# Side-chain choices for a minibinder against an Acinetobacter Ner domain

A lone tyrosine was the only aromatic residue in a binding site otherwise rich in arginines and small side chains. It belonged to the target, a Ner winged helix-turn-helix DNA-binding domain-containing protein from Acinetobacter. All structures and binding outcomes described here were computed, not measured.

Target sequence: MGAITQNPSEQIWDRYSIKAAICRKGGSLAALARVHQMPESSIRSALIKPSLEAERVISNFLEKPLFELFPERWTTDNKRIYPRYNKSECK

Starting binder sequence: SEALKRKYEARLMRYMMMFTEAEDQSSDDKLTSEYDDLFHKVFAAAMDEVENNLDVKKIESYENQLIKIIEEFAKEVAAVAAAKAASGGNQ

Predicted starting complex, target first:
């Protein structure tokens, strides 16, 4: 896995490099949560588990698309992969 | 030079990994937010020093601060976990 050094042809994001990039832009997970009136645990969770709302916060701050930052959460056709843990799908 | 920058960037990423893994162990969002704000400030300063000045003494001073933050955070996370177990009344 790559370091925080990002070349255009080898941009592999993981939760550590995402956090480092946030820091480089003068932010933090706590700061993003405060600005967007969200629990910080929601922003931290997005780095571990799919959480579209919190992912969008990170995406907008870094100005990087979701499929770049979280490639494992999207198909090659840029469709969202839904985890089967979602209990809210019960009708 | 470039090799030295890469060396310190890799070390800084290691501290980010250590801090993030300590966050994973925390059940106290307030504590975590406080340490996240502190860590991010020192981390950003260290990154800026590596990128712009490459003053080894200054970088290593920031590294020492990051290590101390990580150690103190891990101690506080453990203390909170112990306090919750004791105060929960579940014996």
């Amino acid at each position: 896995m790559g370091a925080i050094t990002q070349n255009p042809s080898e941009q592999i994001w993981d939760r550590y490099s995402i956090k480092a990039a946030i820091c480089r832009k003068g932010g933090s997970l706590a700061a993003l949560a405060r600005v967007h009136q969200m629990p910080e645990s929601s922003i931290r969770s997005a780095l571990i588990k799919p959480s579209l709302e919190a992912e969008r916060v990170i995406s907008n701050f870094l100005e990087k698309p979701l499929f770049e930052l979280f490639p494992e959460r999207w198909t090659t056709d840029n469709k969202r992969i839904y985890p089967r843990y979602n209990k809210s799908e019960c009708k | 030079s470039e090799a030295l920058k890469r060396k310190y960037e890799a070390r800084l990423m290691r501290y980010m990994m250590m801090f993030t893994e300590a966050e994973d162990q925390s059940s106290d969002d307030k504590l975590t937010s406080e340490y996240d704000d502190l860590f991010h400030k020192v981390f950003a300063a260290a990154m800026d020093e590596v990128e712009n000045n490459l003053d080894v003494k200054k970088i290593e001073s920031y590294e020492n601060q990051l290590i101390k933050i990580i150690e103190e955070f891990a101690k506080e996370v453990a203390a909170v976990a112990a306090a919750k177990a004791a105060s929960g009344g579940n014996q």

The 91-residue binder met the target with two helices. The first laid methionines against target Tyr16, while the second ran from target Arg44 past Ser28 and Cys23 to Arg24. Each variant made substitutions in the best binder so far, called the baseline, and was compared with it.

## Helix 2 beside target Cys23 and Arg24

The first variant changed Phe19 to Ile, Ala44 to Lys and Ile67 to Gln. Phe19 had grazed target Lys19, Ala44 had rested on target Cys23, and Ile67 had made no lasting contact. According to the structural model, the trio increased binding, and it became the baseline. Lys44 reached target Gly26 as well as Cys23, while the other two positions gained nothing. Its longer reach may have helped, although no substitution was isolated.

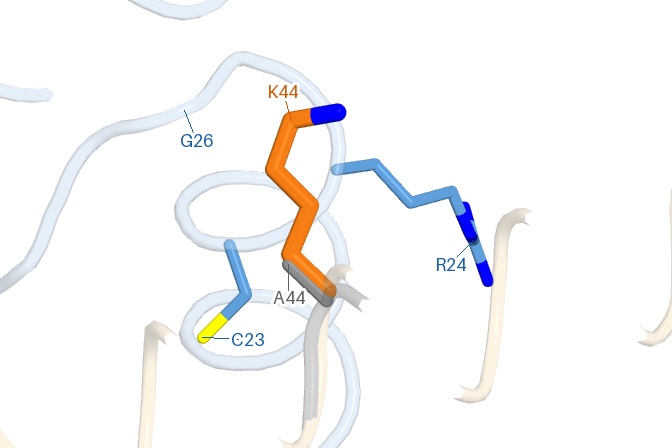
Ala44 to Lys, with the old side chain in gray, the new one in orange, and target Cys23, Arg24 and Gly26 in blue. Each close-up shows one of several predicted models, with close polar atoms joined by dashes; the text follows the consensus of the predictions, so the two can differ.

His40 to Thr replaced a ring that now lay against target Gly27 and Ser28. This substitution was expected to improve binding and was carried forward. Thr40 touched target Cys23 and Ser28, and binder Met16 shifted from target Tyr16 toward Cys23. A compact side chain probably let the helix settle more comfortably against this stretch of small residues.

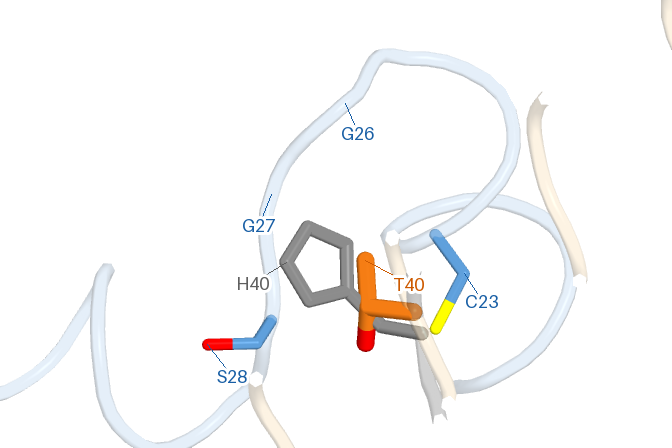
His40 to Thr beside target Cys23, Gly26, Gly27 and Ser28.

Asp37 to Gln, Lys44 to Trp and Met47 to Glu came together. Asp37 had hydrogen-bonded to target Ser28 and paired with Arg34; the other two had touched target Arg24, with Lys44 also reaching Gly26. On a quick pass, the prediction was much weaker binding, so the baseline stayed. Glu47 gained a salt bridge to target Arg24, but Gln37 merely leaned on target Ala30, and binder Asp29 lost its bridge to target Arg44. The polar losses plausibly outweighed the gain.

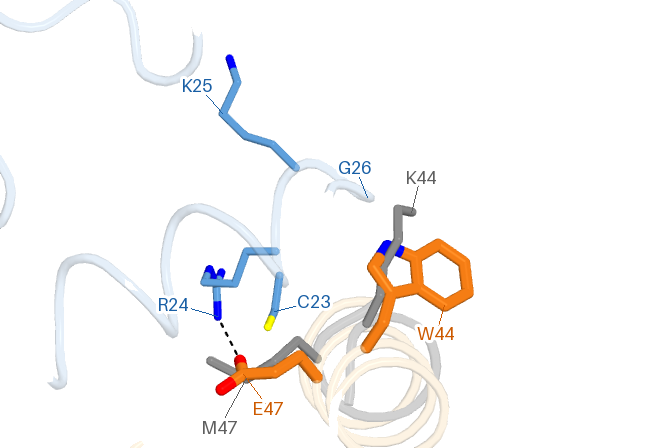
Lys44 to Trp and Met47 to Glu near target Cys23, Arg24 and Gly26.

The next variant changed Asp24 to Arg, Thr32 to Ser and Lys44 to Gln. Asp24 had paired with target Arg15, Thr32 had touched target Arg44, and Lys44 had met target Arg24 and Gly26. As far as predicted binding went, the set was detrimental and was dropped. The new arginine reached target Ile48 but sat near the positive Arg15, while Ser32 and Gln44 gave up packing. Either repulsion or lost contact could have been responsible.

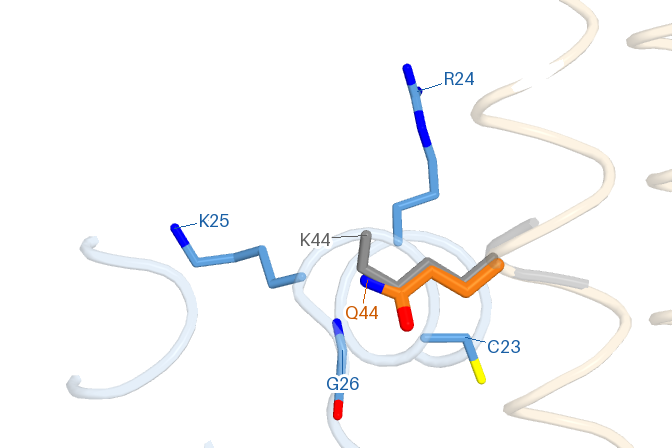
Lys44 to Gln near target Cys23, Arg24 and Gly26.

Asp24 to Leu, Thr40 to Ser and Asp48 to Asn followed. The aspartates had formed salt bridges with target Arg15 and Arg24, respectively, and Thr40 had touched target Cys23 and Ser28. According to the structural model, these substitutions increased binding, giving a new baseline. Leu24 lay against target Arg44 and Ile48, Ser40 kept the threonine's partners, and Asn48 had no stable contact. Leucine's nonpolar packing may have repaid the lost bridges, though its share could not be separated.

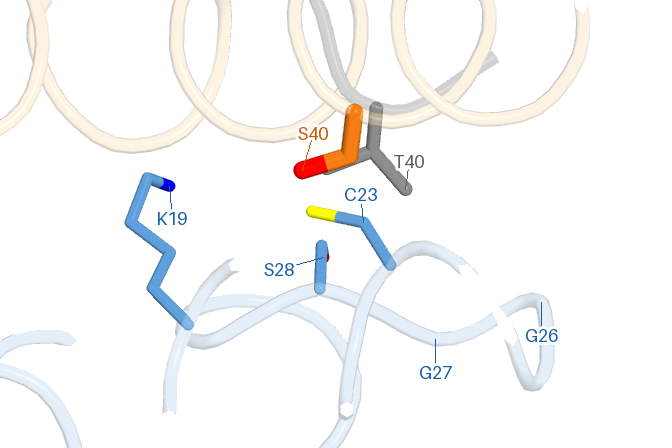
Thr40 to Ser beside target Cys23, Gly27 and Ser28.

## The outer helix and the contacts around target Ala30

Ala74 to Glu altered a helix 3 position with no persistent target contact. It was expected to leave binding about as it was, and was not kept. Glu74 also stayed clear of the target, so its charge presumably lay too far from the arginines to matter.

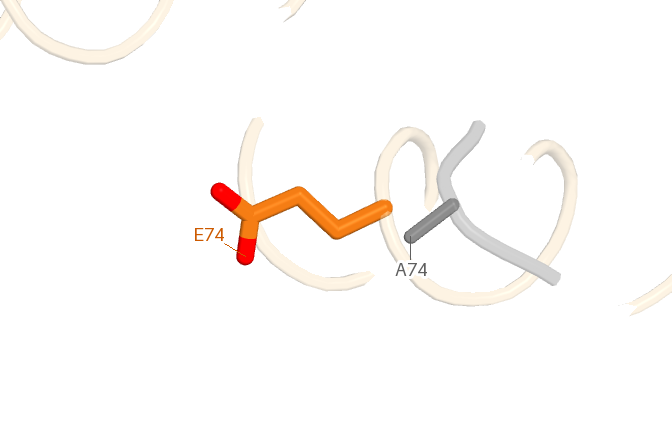
Ala74 to Glu, with no target residue near enough to be drawn.

Another variant changed Asp29 to Glu, Asp36 to Arg and Phe43 to Val. Asp29 had paired with target Arg44, and Phe43 had covered target Ala20 and Cys23. Asp36 had bridged to target Lys19 and hydrogen-bonded to the backbone of Leu29 and Ala30. At a glance, the set seemed to hurt modelled binding severely, and it was discarded. No reliable bound arrangement emerged. Arginine probably fitted poorly where a small carboxylate had accepted hydrogen bonds, but the other substitutions could also have contributed.

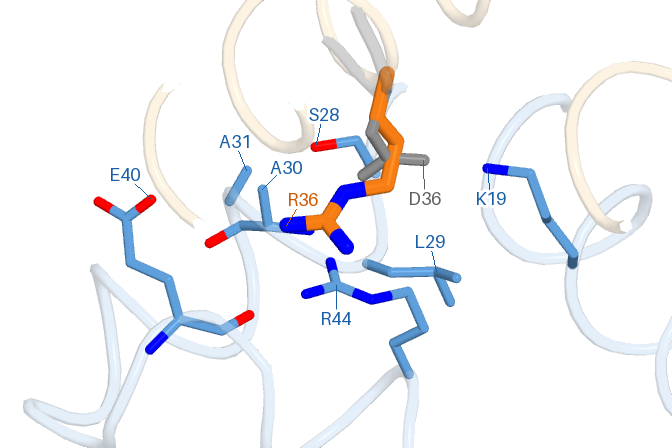
Asp36 to Arg, laid onto the baseline's pose, near target Lys19, Leu29, Ala30 and Arg44.

Met13 to Ser, Ile19 to Tyr and Ser33 to His were combined next. Met13 had contacted target Tyr16 and Ala20, Ile19 had brushed target Lys19, and Ser33 had hydrogen-bonded to target Glu40. For predicted binding, the combination was highly detrimental, and the baseline stood. Ser13 lost the methionine's packing, and Tyr19 added little. His33 kept the hydrogen bond and reached target Ala30, but binder Asp37 lost target Arg34. Lost nonpolar cover and crowding were both plausible causes.

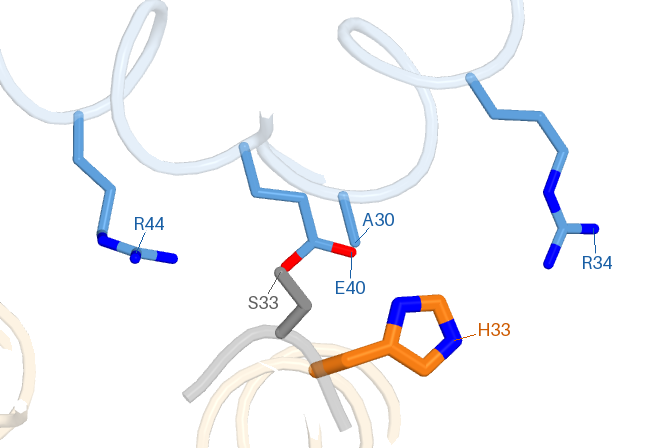
Ser33 to His near target Ala30, Arg34, Glu40 and Arg44.

## Along the target helix from Arg15 to Arg24

Thr20 to Val was joined by Lys44 to Phe and Met47 to Trp. Thr20 had sat against target Arg15, Tyr16 and Lys19, and the other two against target Arg24, with Lys44 extending to Gly26. According to the structural model, binding was essentially unaffected, so the baseline was retained. Val20 kept the same neighbors, as suited its similar shape. Both aromatics lay on target Arg24, and Phe44 added target Lys25, perhaps offsetting the loss of binder Glu51's salt bridge.

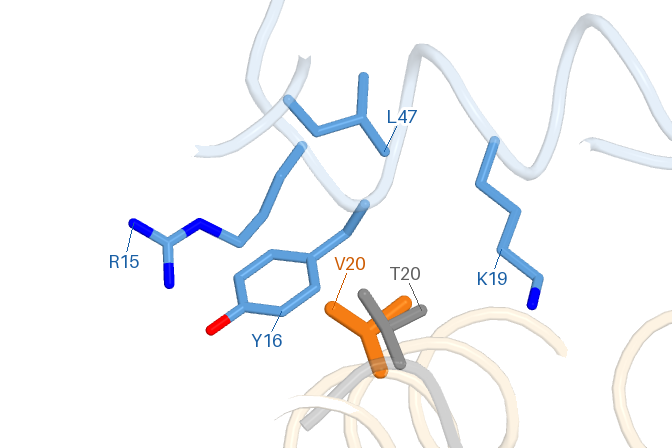
Thr20 to Val among target Arg15, Tyr16, Lys19 and Leu47.

Met16 to Glu, Met17 to Trp and Ser33 to Ala replaced two residues touching target Tyr16 and the hydroxyl bonded to target Glu40. They were expected to weaken binding greatly and were set aside. The binder could not be placed with confidence. A charge on the nonpolar patch, a bulky ring beside it or the missing hydroxyl might each have interfered.

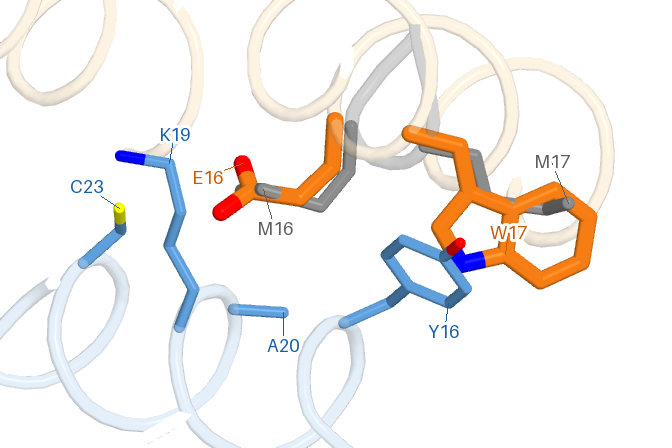
Met16 to Glu and Met17 to Trp, laid onto the baseline's pose, near target Tyr16, Lys19 and Ala20.

The following variant changed Met16 to Tyr, Ser40 to Trp and Glu51 to Tyr. Met16 had contacted target Tyr16, Lys19 and Ala20, Ser40 had touched target Cys23 and Ser28, and Glu51 had paired with target Arg24. A quick reading of the prediction showed binding badly hurt, and the baseline remained. Without a dependable complex, new contacts were unknown, but large rings at binder positions 16 and 40 may have held the surfaces apart.

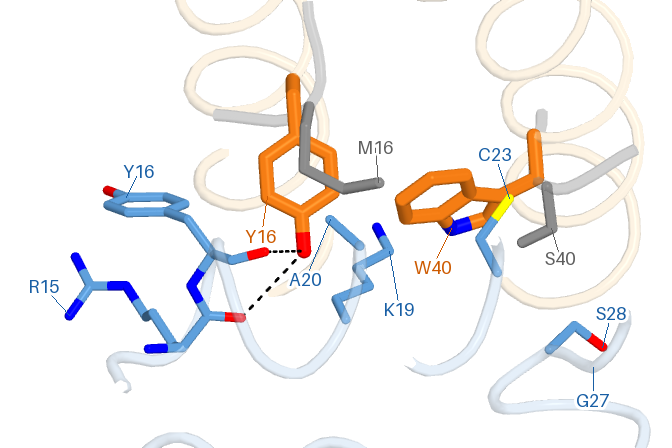
Met16 to Tyr and Ser40 to Trp near target Tyr16, Lys19, Cys23 and Ser28.

Asp29 to Pro, Phe43 to Trp and Lys44 to Gly came next. Asp29 had bridged to target Arg44, Phe43 had covered target Ala20 and Cys23, and Lys44 had met target Arg24 and Gly26. As far as computed binding went, the set was roughly neutral and was not adopted. Trp43 covered the same patch, while Pro29 and Gly44 only skimmed the target. The old contacts at positions 29 and 44 therefore looked dispensable, unless the larger ring compensated.

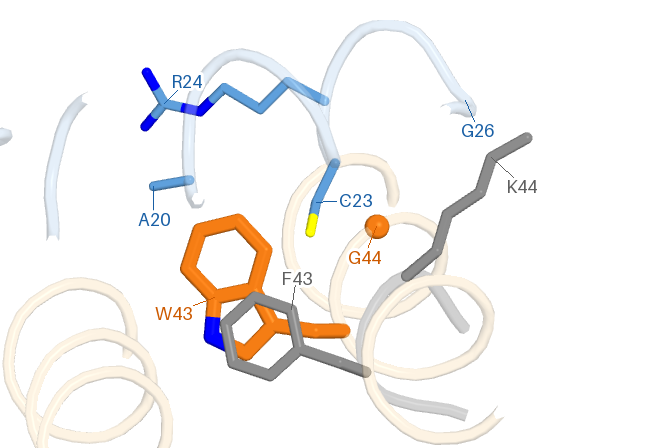
Phe43 to Trp and Lys44 to Gly near target Ala20, Cys23, Arg24 and Gly26.

Thr20 to Gln was combined with Thr32 to Asp and Asp37 to Met. Thr20 had touched target Arg15, Tyr16 and Lys19, Thr32 had met target Arg44, and Asp37 had held target Ser28 and Arg34. According to the structural model, binding decreased sharply, and the variant was dropped. Gln20 hydrogen-bonded to the backbone of target Arg15, and Asp32 paired with target Arg44 but approached the negative Glu40. Met37 touched only target Ala30, and binder Leu24 lost its packing. Removing Asp37 was again a suspect, though never tested alone.

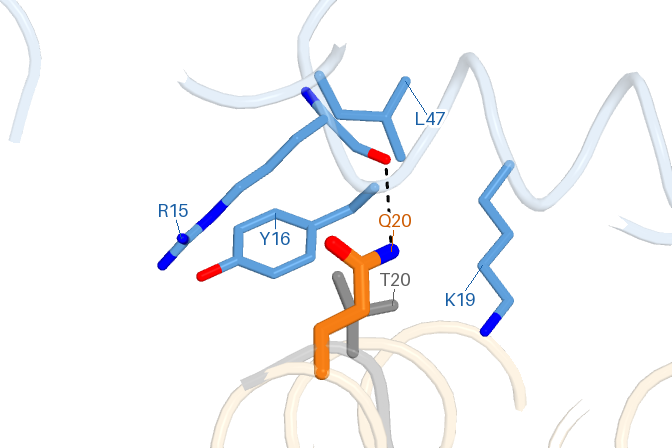
Thr20 to Gln among target Arg15, Tyr16, Lys19 and Leu47.

## Around target Ser28, Glu40 and Lys19

Ser40 to Asn changed only the residue facing target Cys23 and Ser28. It was expected to weaken binding greatly, so serine stayed. Asn40 kept target Cys23 but lost Ser28, and binder Asp36 lost its packing and backbone hydrogen bond with target Leu29. Modest extra bulk apparently disturbed contacts a helical turn away.

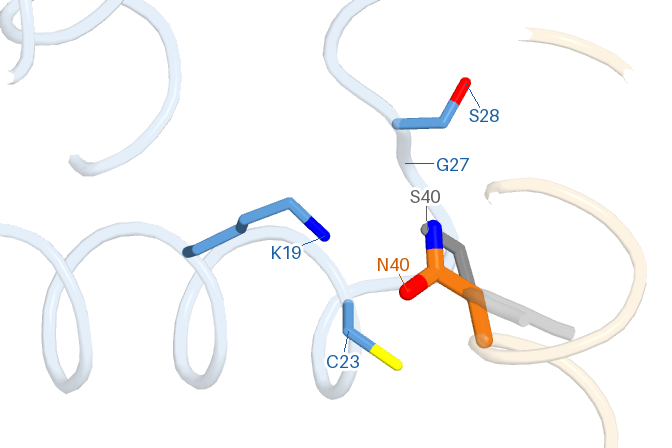
Ser40 to Asn beside target Lys19, Cys23, Gly27 and Ser28.

Glu21 to Asp, Leu24 to Asp and Asp36 to Glu were tried together. Glu21 had engaged target Arg15 and Tyr16, Leu24 had touched target Arg44 and Ile48, and Asp36 had held target Lys19, Leu29 and Ala30. In brief, the set seemed to hurt predicted binding and was not kept. Both new aspartates paired with target Arg15 but gave up packing. Glu36 traded target Lys19 for Arg44 and lost the bond to Leu29's backbone. Side-chain length probably mattered as well as charge.

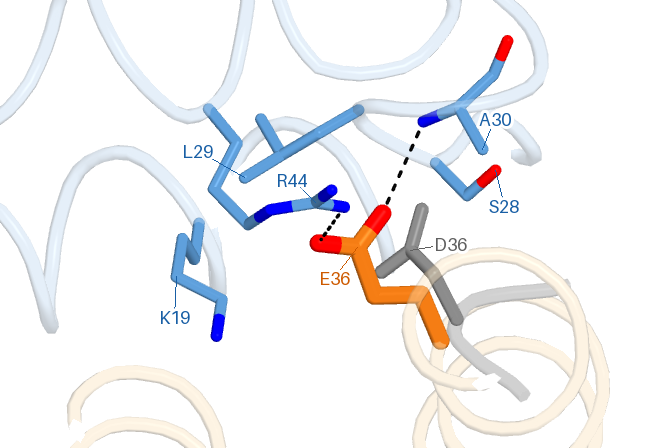
Asp36 to Glu near target Lys19, Leu29, Ala30 and Arg44.

Ser33 to Phe replaced the hydroxyl that had bonded to target Glu40. For modelled binding, this was strongly detrimental, and the baseline held. Phe33 touched target Ala30, Arg34 and Glu40 but made no hydrogen bond. Taken with the histidine and alanine variants, this suggested a need for both small size and a hydrogen-bond donor.

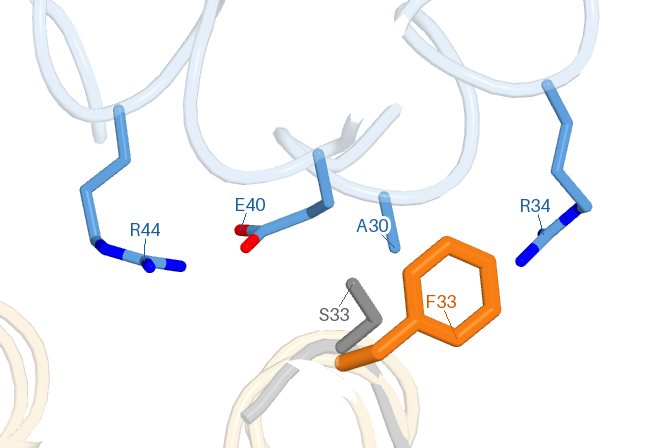
Ser33 to Phe near target Ala30, Arg34, Glu40 and Arg44.

Another combination changed Glu21 to Asp, Ser40 to His and Phe43 to Tyr. Their respective target partners had been Arg15 and Tyr16, Cys23 and Ser28, and Ala20 and Cys23. According to the structural model, binding fell steeply, and the variant was set aside. Asp21 lacked the bridge to target Arg15, Tyr43 kept the same neighbors, and His40 added target Gly26 and Gly27. These contacts hardly explained so large a drop, although crowding at position 40 would fit the earlier variants.

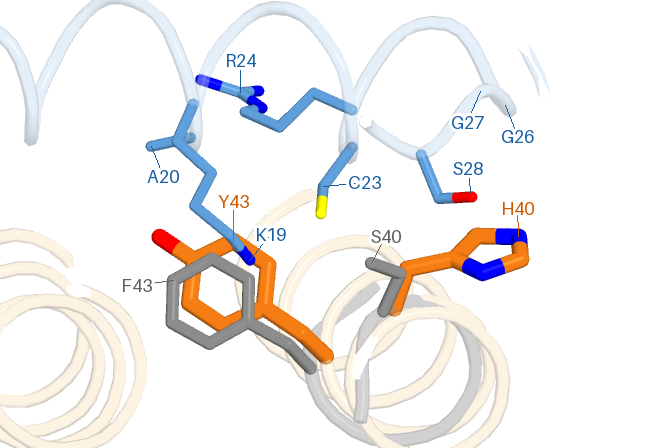
Ser40 to His and Phe43 to Tyr near target Ala20, Cys23, Gly27 and Ser28.

Met16 to Trp came with Glu23 to Asp and Leu24 to Lys. Met16 had lain against target Tyr16, Lys19 and Ala20, Glu23 had paired with target Lys19, and Leu24 had touched target Arg44 and Ile48. The substitutions were expected to weaken binding drastically and were discarded. No trustworthy pose was obtained. An oversized ring, a shortened acid and a positive charge near target arginines were all possible causes.

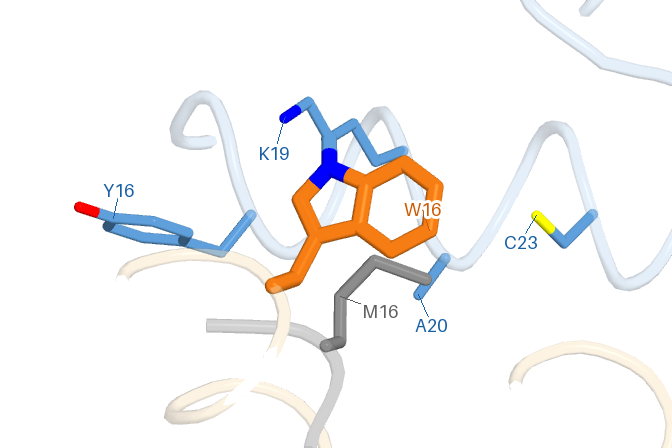
Met16 to Trp near target Tyr16, Lys19, Ala20 and Cys23.

## The whole interface

The best design carried Phe19 to Ile, Asp24 to Leu, His40 to Ser, Ala44 to Lys, Asp48 to Asn and Ile67 to Gln. Its interface was confidently modelled, and its predicted binding was far better than the starting design's.

Final binder sequence: SEALKRKYEARLMRYMMMITEAELQSSDDKLTSEYDDLFSKVFKAAMNEVENNLDVKKIESYENQLQKIIEEFAKEVAAVAAAKAASGGNQ

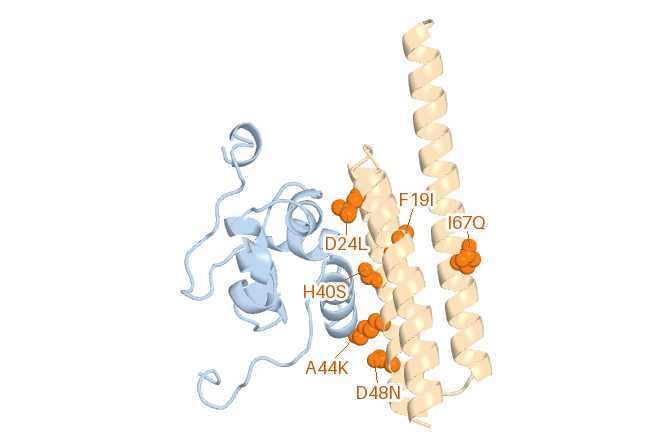
The final complex, with the target in pale blue, the binder in pale orange and side chains that differ from the start as orange spheres.

The predictions most clearly favored small hydroxyl-bearing residues on helix 2: serine at binder position 33, facing target Glu40, and serine or threonine at 40, facing target Cys23 and Ser28. Single substitutions supported both preferences. Combined variants also pointed to aspartate at 36, for target Lys19 and the backbone of Leu29 and Ala30, and at 37, for target Ser28 and Arg34.

On helix 1, with less certainty about individual contributions, the favored binder kept flexible methionines around target Tyr16, glutamates at 21 and 23 for target Arg15 and Lys19, and leucine at 24 against target Arg44 and Ile48. On helix 2, phenylalanine or tryptophan at 43 covered target Ala20 and Cys23, while positions 29, 44 and 47 appeared more permissive. The predictions argued against bulk at binder positions 33 and 40 and, more tentatively, against rings or charge at 16, charge at 24, and replacing Asp36 or Asp37.